A nanobody against the PqqA binding protein

The starting design was a nanobody that sat with its CDR1 and CDR3 loops against a largely helical face of the PqqA binding protein from Pseudomonadota.

Target: MNGPSLATTVVPRVGAGFRLQWEPAQDAHVLLYPEGMVKLNPSAGEIMKRCDGERSLGAIVNELETVFNAQGLHGDVEAFVRMAGQQRWLQWD

Starting nanobody: EVQLVESGGGLVQPGGSLRLSCAASGFYLIIDSASWVRQAPGKGLEWVATISDSGSSKDYVDSVKGRFTISRDNAKKSLYLQMNSLRAEDTAVYYCAREDVTGDDLDYRGQGTLVTVSS

Computed backbone of the complex, before any changes:
């Protein structure tokens, strides 16, 4: 079954009502919202911290591939961004 | 979707050795902690070992300490389990897993690789 993929030109940003923060006590990035927080694993944190409303999905993938000396990250990053959009952790126009 | 491919299982006699491998597509095995879990016939899942993202911290269930070694190669997106001094109780389907996005549970996929320890 074909779902639409995200265009590499989408520019995700942290969703309204959430704030991304590094939490030393958790040794992790967290998403803060009025009723609580979500602790992120390392890969989610690396993706989320680059979702600044200025970098496209393609740029985020390229940066991650460069920083981590890796290839083939588009699918994993797109899957995360799509899920995060469903959770309203991320949004884009 | 992340795809995980476990390999290296087989039939081995007690006291023998096997090396399991897990390869994943994408980001999963580069920077997240990773684990091996196993399921013996008719039993639930049992955690076996976990390795930190850098590989500097490793932890094992007591029944395998000193016999199994977990390792990873982040450049190859691969996780390994070296199993020595195998016993019949180690017979199981072995799966690799990563922590989920929130870090509360382990995520795993694929069919696993069967290890049978029998004379």

The structures and changes in binding described here were all predicted, and none was measured. Numbering is sequential along each chain and follows no antibody scheme.

In CDR1, F27 lay against the target's S43, I47, L64, F68, L73 and D76, with a backbone hydrogen bond to D76. The binder's I30 and I31 also met F68, and its D32 hydrogen-bonded to S43. In CDR3, the backbones of D100 and V101 bonded to target N41, while the valine side chain rested on the target's F80, M83 and W89. Each step began from the best design so far, the parent.

The first step, I31S in CDR1, was predicted to be damaging. The isoleucine had covered the target's P42, S43, E46 and F68. A small, polar serine probably could not fill that space, though the variant could not be placed reliably.

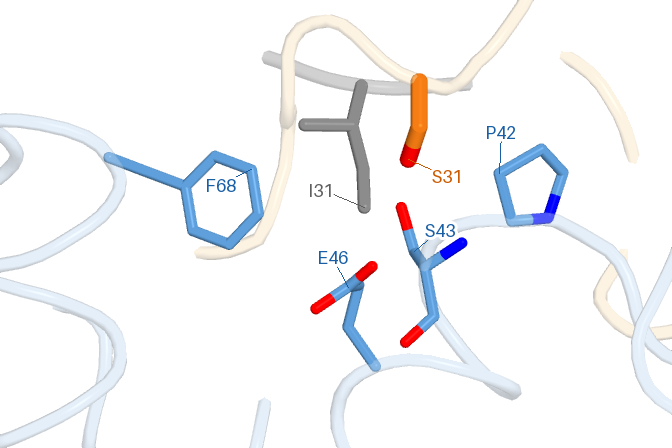
I31S, with the old side chain in gray, the new one in orange and target residues P42, S43, E46 and F68 in blue. Throughout, dashed lines are the polar contacts of just the one model drawn; some don't hold up in repeat predictions, and the text doesn't count them.

Together, Y28W, I30V and V101I were predicted to be tolerated, without gain, and the parent stayed. Y28 had only grazed target D76, and the other substitutions kept aliphatic side chains at hydrophobic contacts. That may explain the indifference, but the new pose was uncertain.

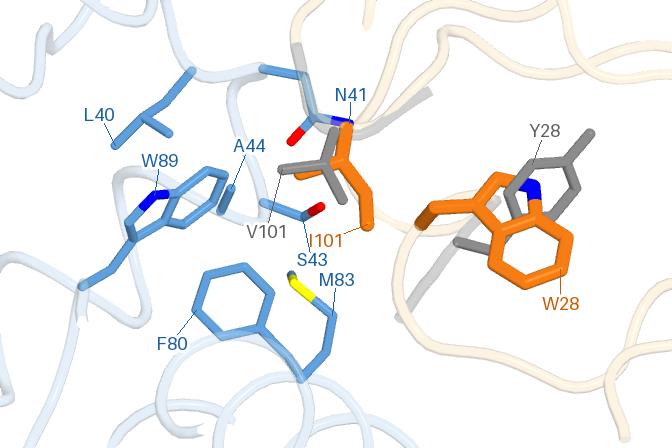
V101I and Y28W, with target residues including N41, F80, M83 and W89.

F27N with D32H came out as damaging in the prediction. The pair removed both the ring on the target's hydrophobic patch and the carboxylate at target S43. No dependable pose emerged, and either loss could have been responsible.

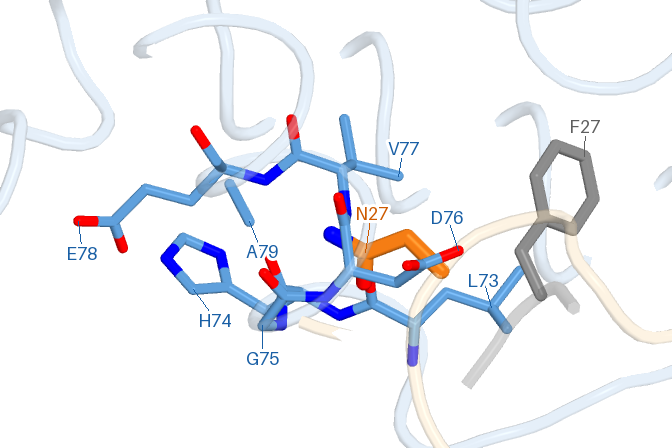
F27N, overlaid on the parent's pose, with target residues L73 through A79.

The prediction for G26T, I31D and D32L was also damaging. G26 had brushed the target's G72, L73 and D76. The other substitutions inverted the local chemistry, putting an acid where isoleucine had met target E46 and F68, and a hydrocarbon where aspartate had made hydrogen bonds. Both seem unfavorable, although the new contacts were unresolved.

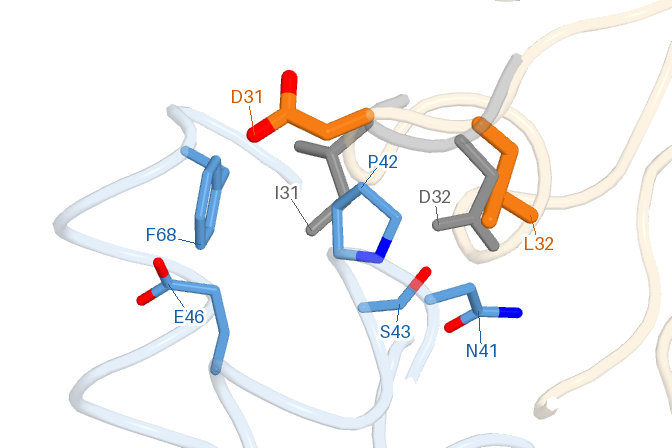
I31D and D32L beside target N41, P42, S43, E46 and F68.

Next came F27W, V101A and T102V, a combination predicted to be damaging. Tryptophan may have been too bulky for the phenylalanine's site, and alanine too short to reach target F80 and M83. T102 had only skimmed the target's V38, K39 and W89. Without a trustworthy pose, these remained guesses.

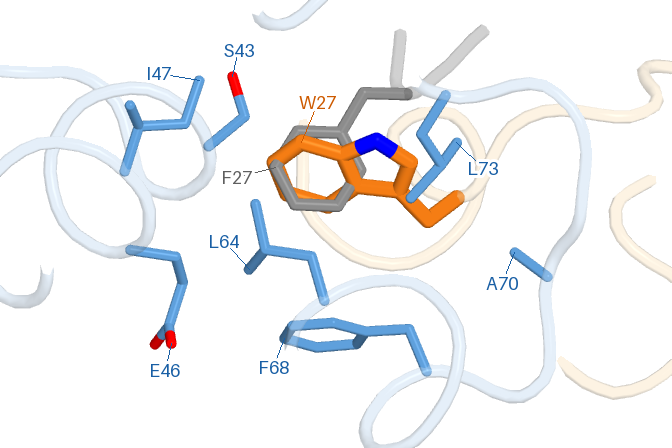
F27W among target residues including I47, L64, F68 and L73.

Pairing I30F with D32L was predicted to be damaging. It enlarged a side chain that had leaned on target F68 and again removed the aspartate that bonded to target S43. The model did not settle on how this variant sat.

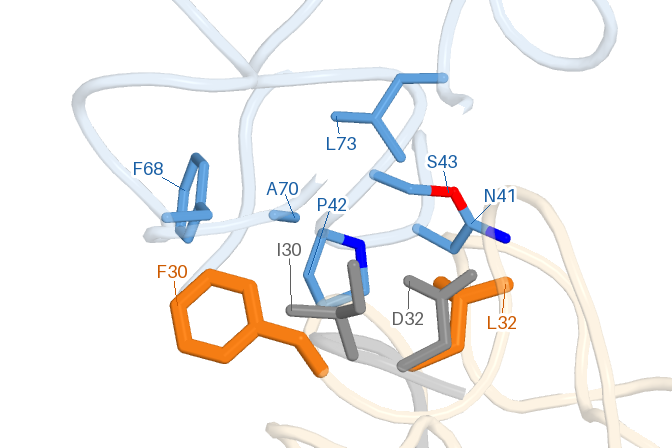
D32L and I30F, overlaid on the parent's pose, with target residues including N41, S43 and F68.

Y28V with V101F was predicted to be advantageous, and this design became the parent. V28 grazed target D76 much as the tyrosine had. F101 kept the backbone bond to target N41 and the packing on F80 and M83, giving up W89 but reaching A44 and A79. The binder's D32 also gained a hydrogen bond to N41. The larger ring plausibly filled the hydrophobic surface better, though this step did not separate the two substitutions.

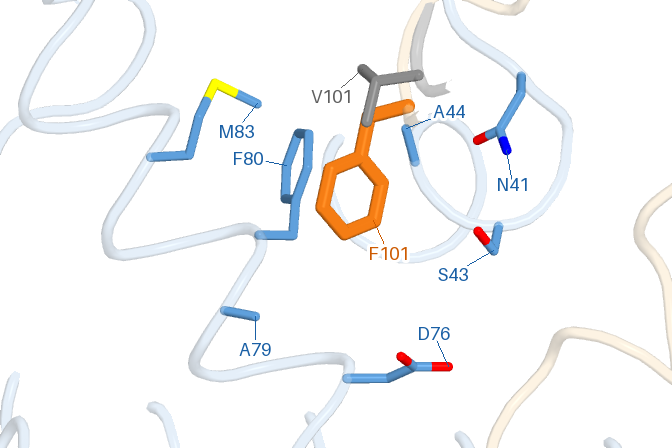
V101F with target residues including N41, A44, A79, F80 and M83.

On its own, I30L was predicted to be tolerated, leaving things about level, and it was not kept. Packing against target F68 gave way to glancing contact with A70 and L73, which suggests that this particular contact with F68 contributed little.

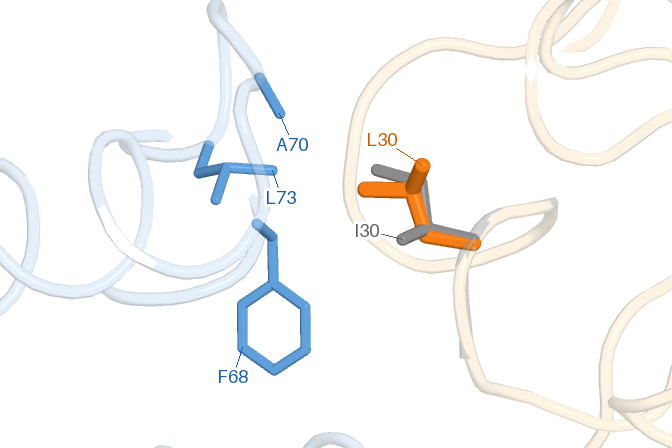
I30L near target F68, A70 and L73.

The next step combined S33P in CDR1 with E99Q and D100A in CDR3, and was predicted to be advantageous. S33 had made no consistent contact, whereas proline rested against target P42. E99 had packed against and hydrogen-bonded to target N41; Q99 bonded to it through the backbone, and A100 preserved the backbone bond of D100. Proline may have stiffened its loop, and shedding two negative charges may have made CDR3 easier to bury. All three were carried forward, their separate shares unknown.

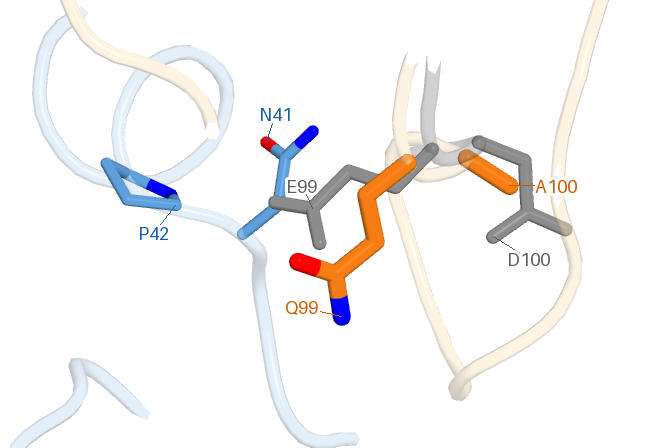
E99Q and D100A beside target N41 and P42.

For S56G with F101V, the predicted effect was severely damaging. Position 56, in CDR2, had no persistent contact before or after. Valine at 101 held the backbone bond to target N41 and still met F80, but no longer reached A44 or M83.

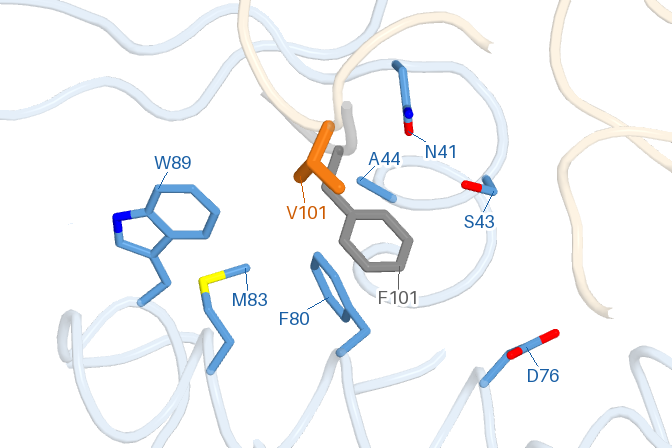
F101V with target residues including N41, A44, F80 and M83.

F101V alone was predicted to be damaging. The same packing disappeared, along with the bond from binder D32 to target N41. This isolated the value of the phenylalanine ring. The milder loss also implied that S56G had added harm in the previous step, which its contacts did not explain.

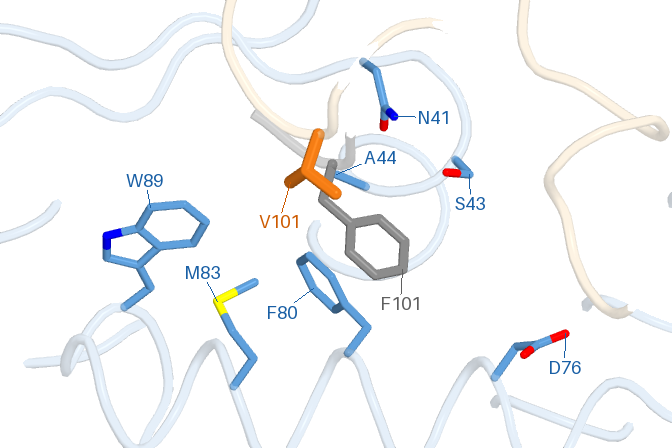
F101V as a single substitution, with target residues including A44, F80, M83 and W89.

Back in CDR1, F27Q was predicted to be damaging. The phenylalanine had packed against the target's S43, L64, F68, L73 and D76, but glutamine merely brushed L73 and D76, and the backbone bond to D76 was gone. A flexible amide was apparently a poor match for this mostly hydrophobic patch.

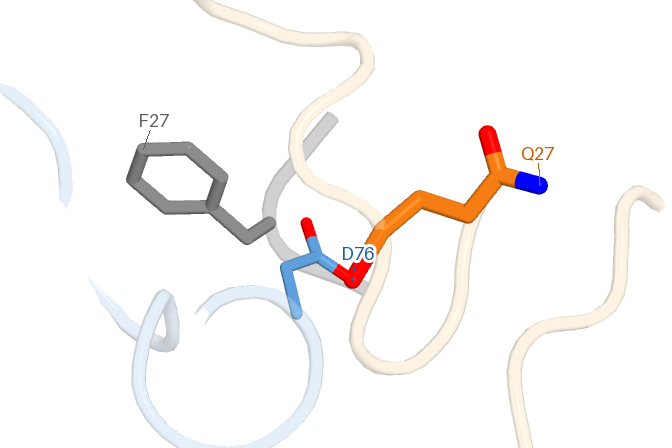
F27Q near target D76, with the parent overlaid on the new pose.

Taken together, G26V, F27N and I31W were predicted to be damaging. V26 and N27 reached only target G72, the valine lightly. W31 spread over the target's S43, L64, F68 and L73, much of the surface F27 had covered, but left P42 and E46. A ring supplied from another position did not seem to make up for the losses.

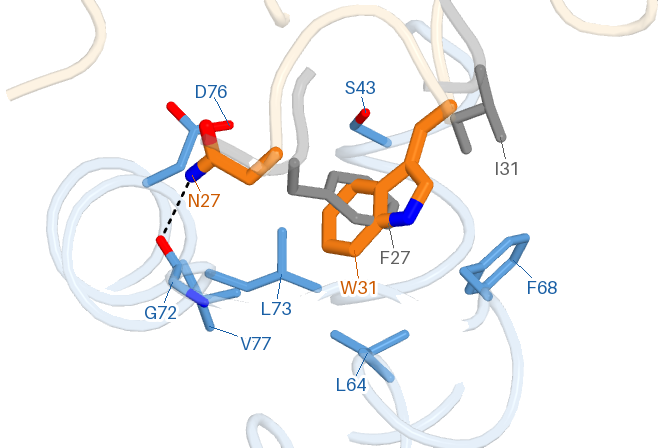
F27N and I31W with target residues including S43, L64, F68, G72 and L73.

D32L with Q99T was predicted to be strongly damaging. In the parent, D32 bonded to target N41 and to both the side chain and backbone of S43, a network that a leucine side chain cannot form. Q99 had bonded to N41 through its backbone, making the aspartate the likelier loss, but the variant's placement was unclear.

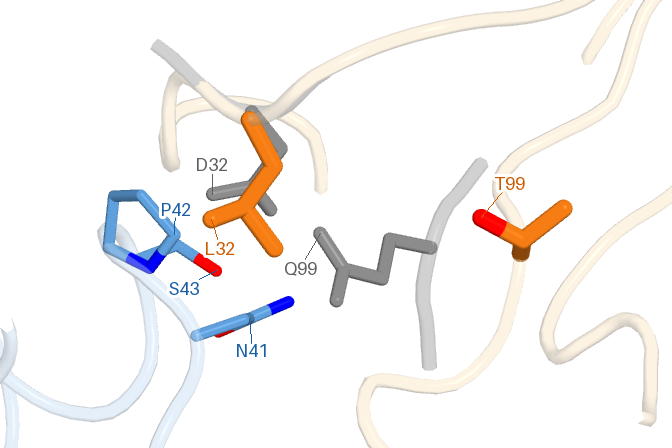
D32L and Q99T, overlaid on the parent's pose, with target N41, P42 and S43.

A heavily damaging result was predicted for I31Y, D32L and F101I. These altered the packing at target P42 and F68, the bonds to N41 and S43, and the ring against F80 and M83 all at once. There was no reliable structure from which to apportion the harm.

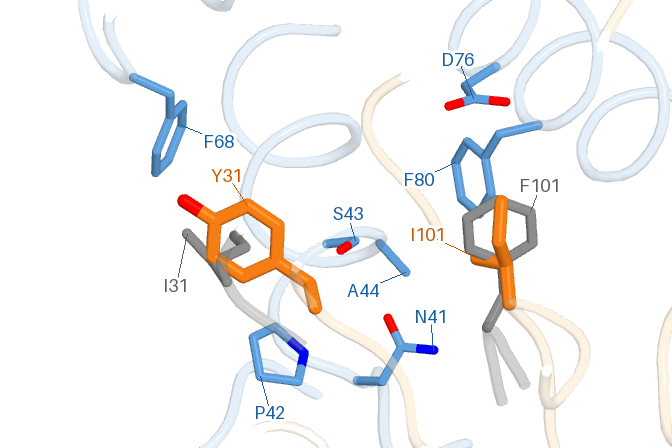
F101I and I31Y with target residues including P42, A44, F68 and F80.

By itself, D32L was predicted to be severely damaging, and it sufficed to leave the pose undefined. Target S43 lies near the start of a helix, where exposed backbone amides and a serine hydroxyl suit a carboxylate. Leucine has a similar shape to aspartate, so the loss most likely reflected the missing hydrogen bonds.

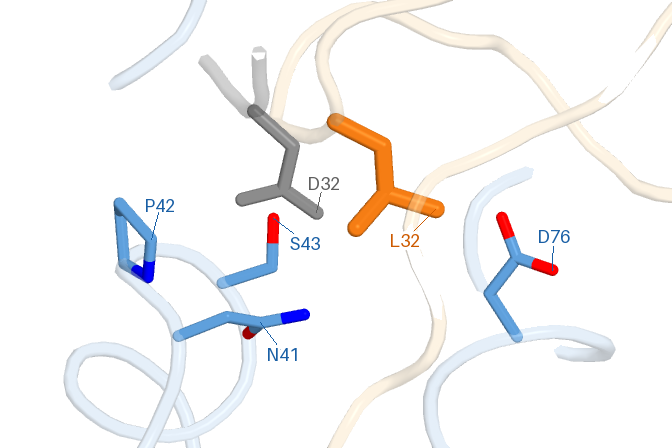
D32L with target N41, P42, S43 and D76.

The set F27M, D32T and T102Y was predicted to be very damaging. Threonine at 32 is polar but shorter than aspartate and uncharged, methionine removed the ring at 27, and tyrosine added bulk where T102 had fitted against target V38 and W89. Any of these could have contributed, and no convincing pose was found.

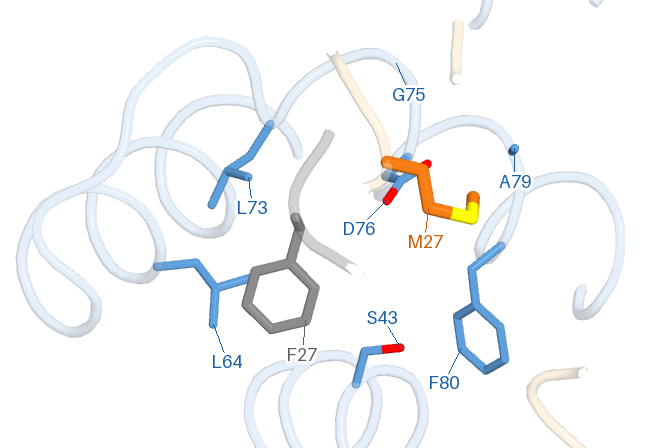
F27M, overlaid on the parent's pose, with target residues including S43, L64, L73 and D76.

L29F, in CDR1, was predicted to be strongly advantageous and was kept. Neither leucine nor phenylalanine made steady contact with the target, but the neighbors rearranged. F27 lost its packing on target S43 and L73 and its backbone bond to D76. G26 now bonded to D76 instead, and V28 settled against L73 and D76. The new ring may have reshaped the loop from within, although the contacts alone did not explain so large a gain.

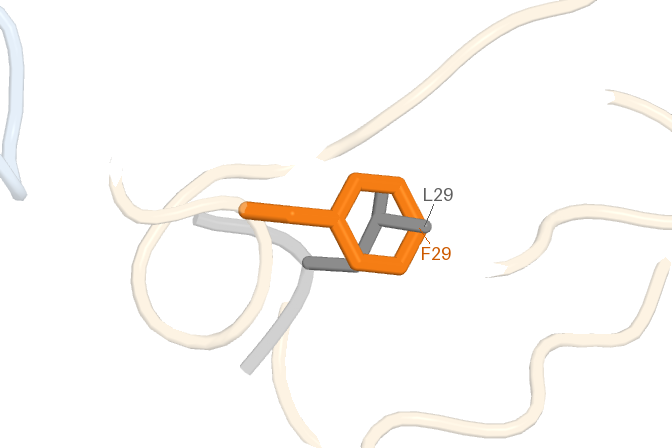
L29F, with no target residue close enough to be drawn.

That design was the best overall and was predicted to bind far better than the start. It carried Y28V, L29F, S33P, E99Q, D100A and V101F.

Final nanobody: EVQLVESGGGLVQPGGSLRLSCAASGFVFIIDPASWVRQAPGKGLEWVATISDSGSSKDYVDSVKGRFTISRDNAKKSLYLQMNSLRAEDTAVYYCARQAFTGDDLDYRGQGTLVTVSS

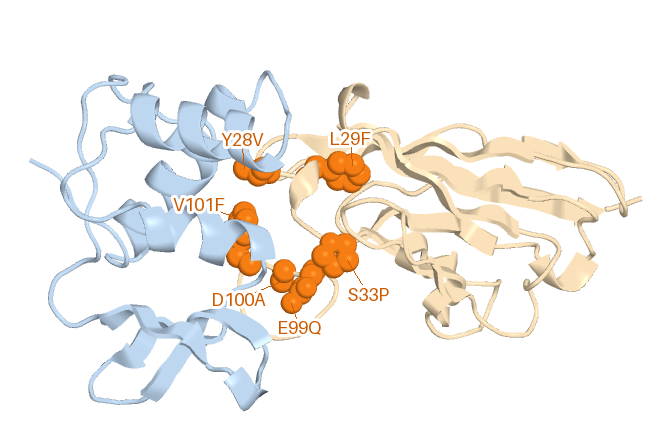
The final complex, with the target in pale blue, the binder in pale orange and side chains that differ from the start as orange spheres.

For this target, the predictions favor a polar anchor flanked by hydrophobic packing. The anchor is an aspartate at binder position 32, bonded to target N41 and S43, with the backbone of binder residues 99 to 101 also holding N41. On one side, phenylalanine at 101 covers target F80 and M83. On the other, isoleucine at 31 covers target P42 and F68. Proline at 33 and neutral residues at 99 and 100 are favored as a group.

Phenylalanine is also favored at 29, in a loop where G26, V28 and I30 meet the surface around target L73 and D76. At the edges of the final model, binder K77 and D104 form salt bridges with target D76 and K39 respectively, though neither was varied.

The predictions argue most strongly against replacing D32, and also against serine at 31 or a return to valine at 101. A polar amide at 27 was disfavored too, but F27 was no longer a main contact once the loop rearranged, so that preference may depend on the loop's shape.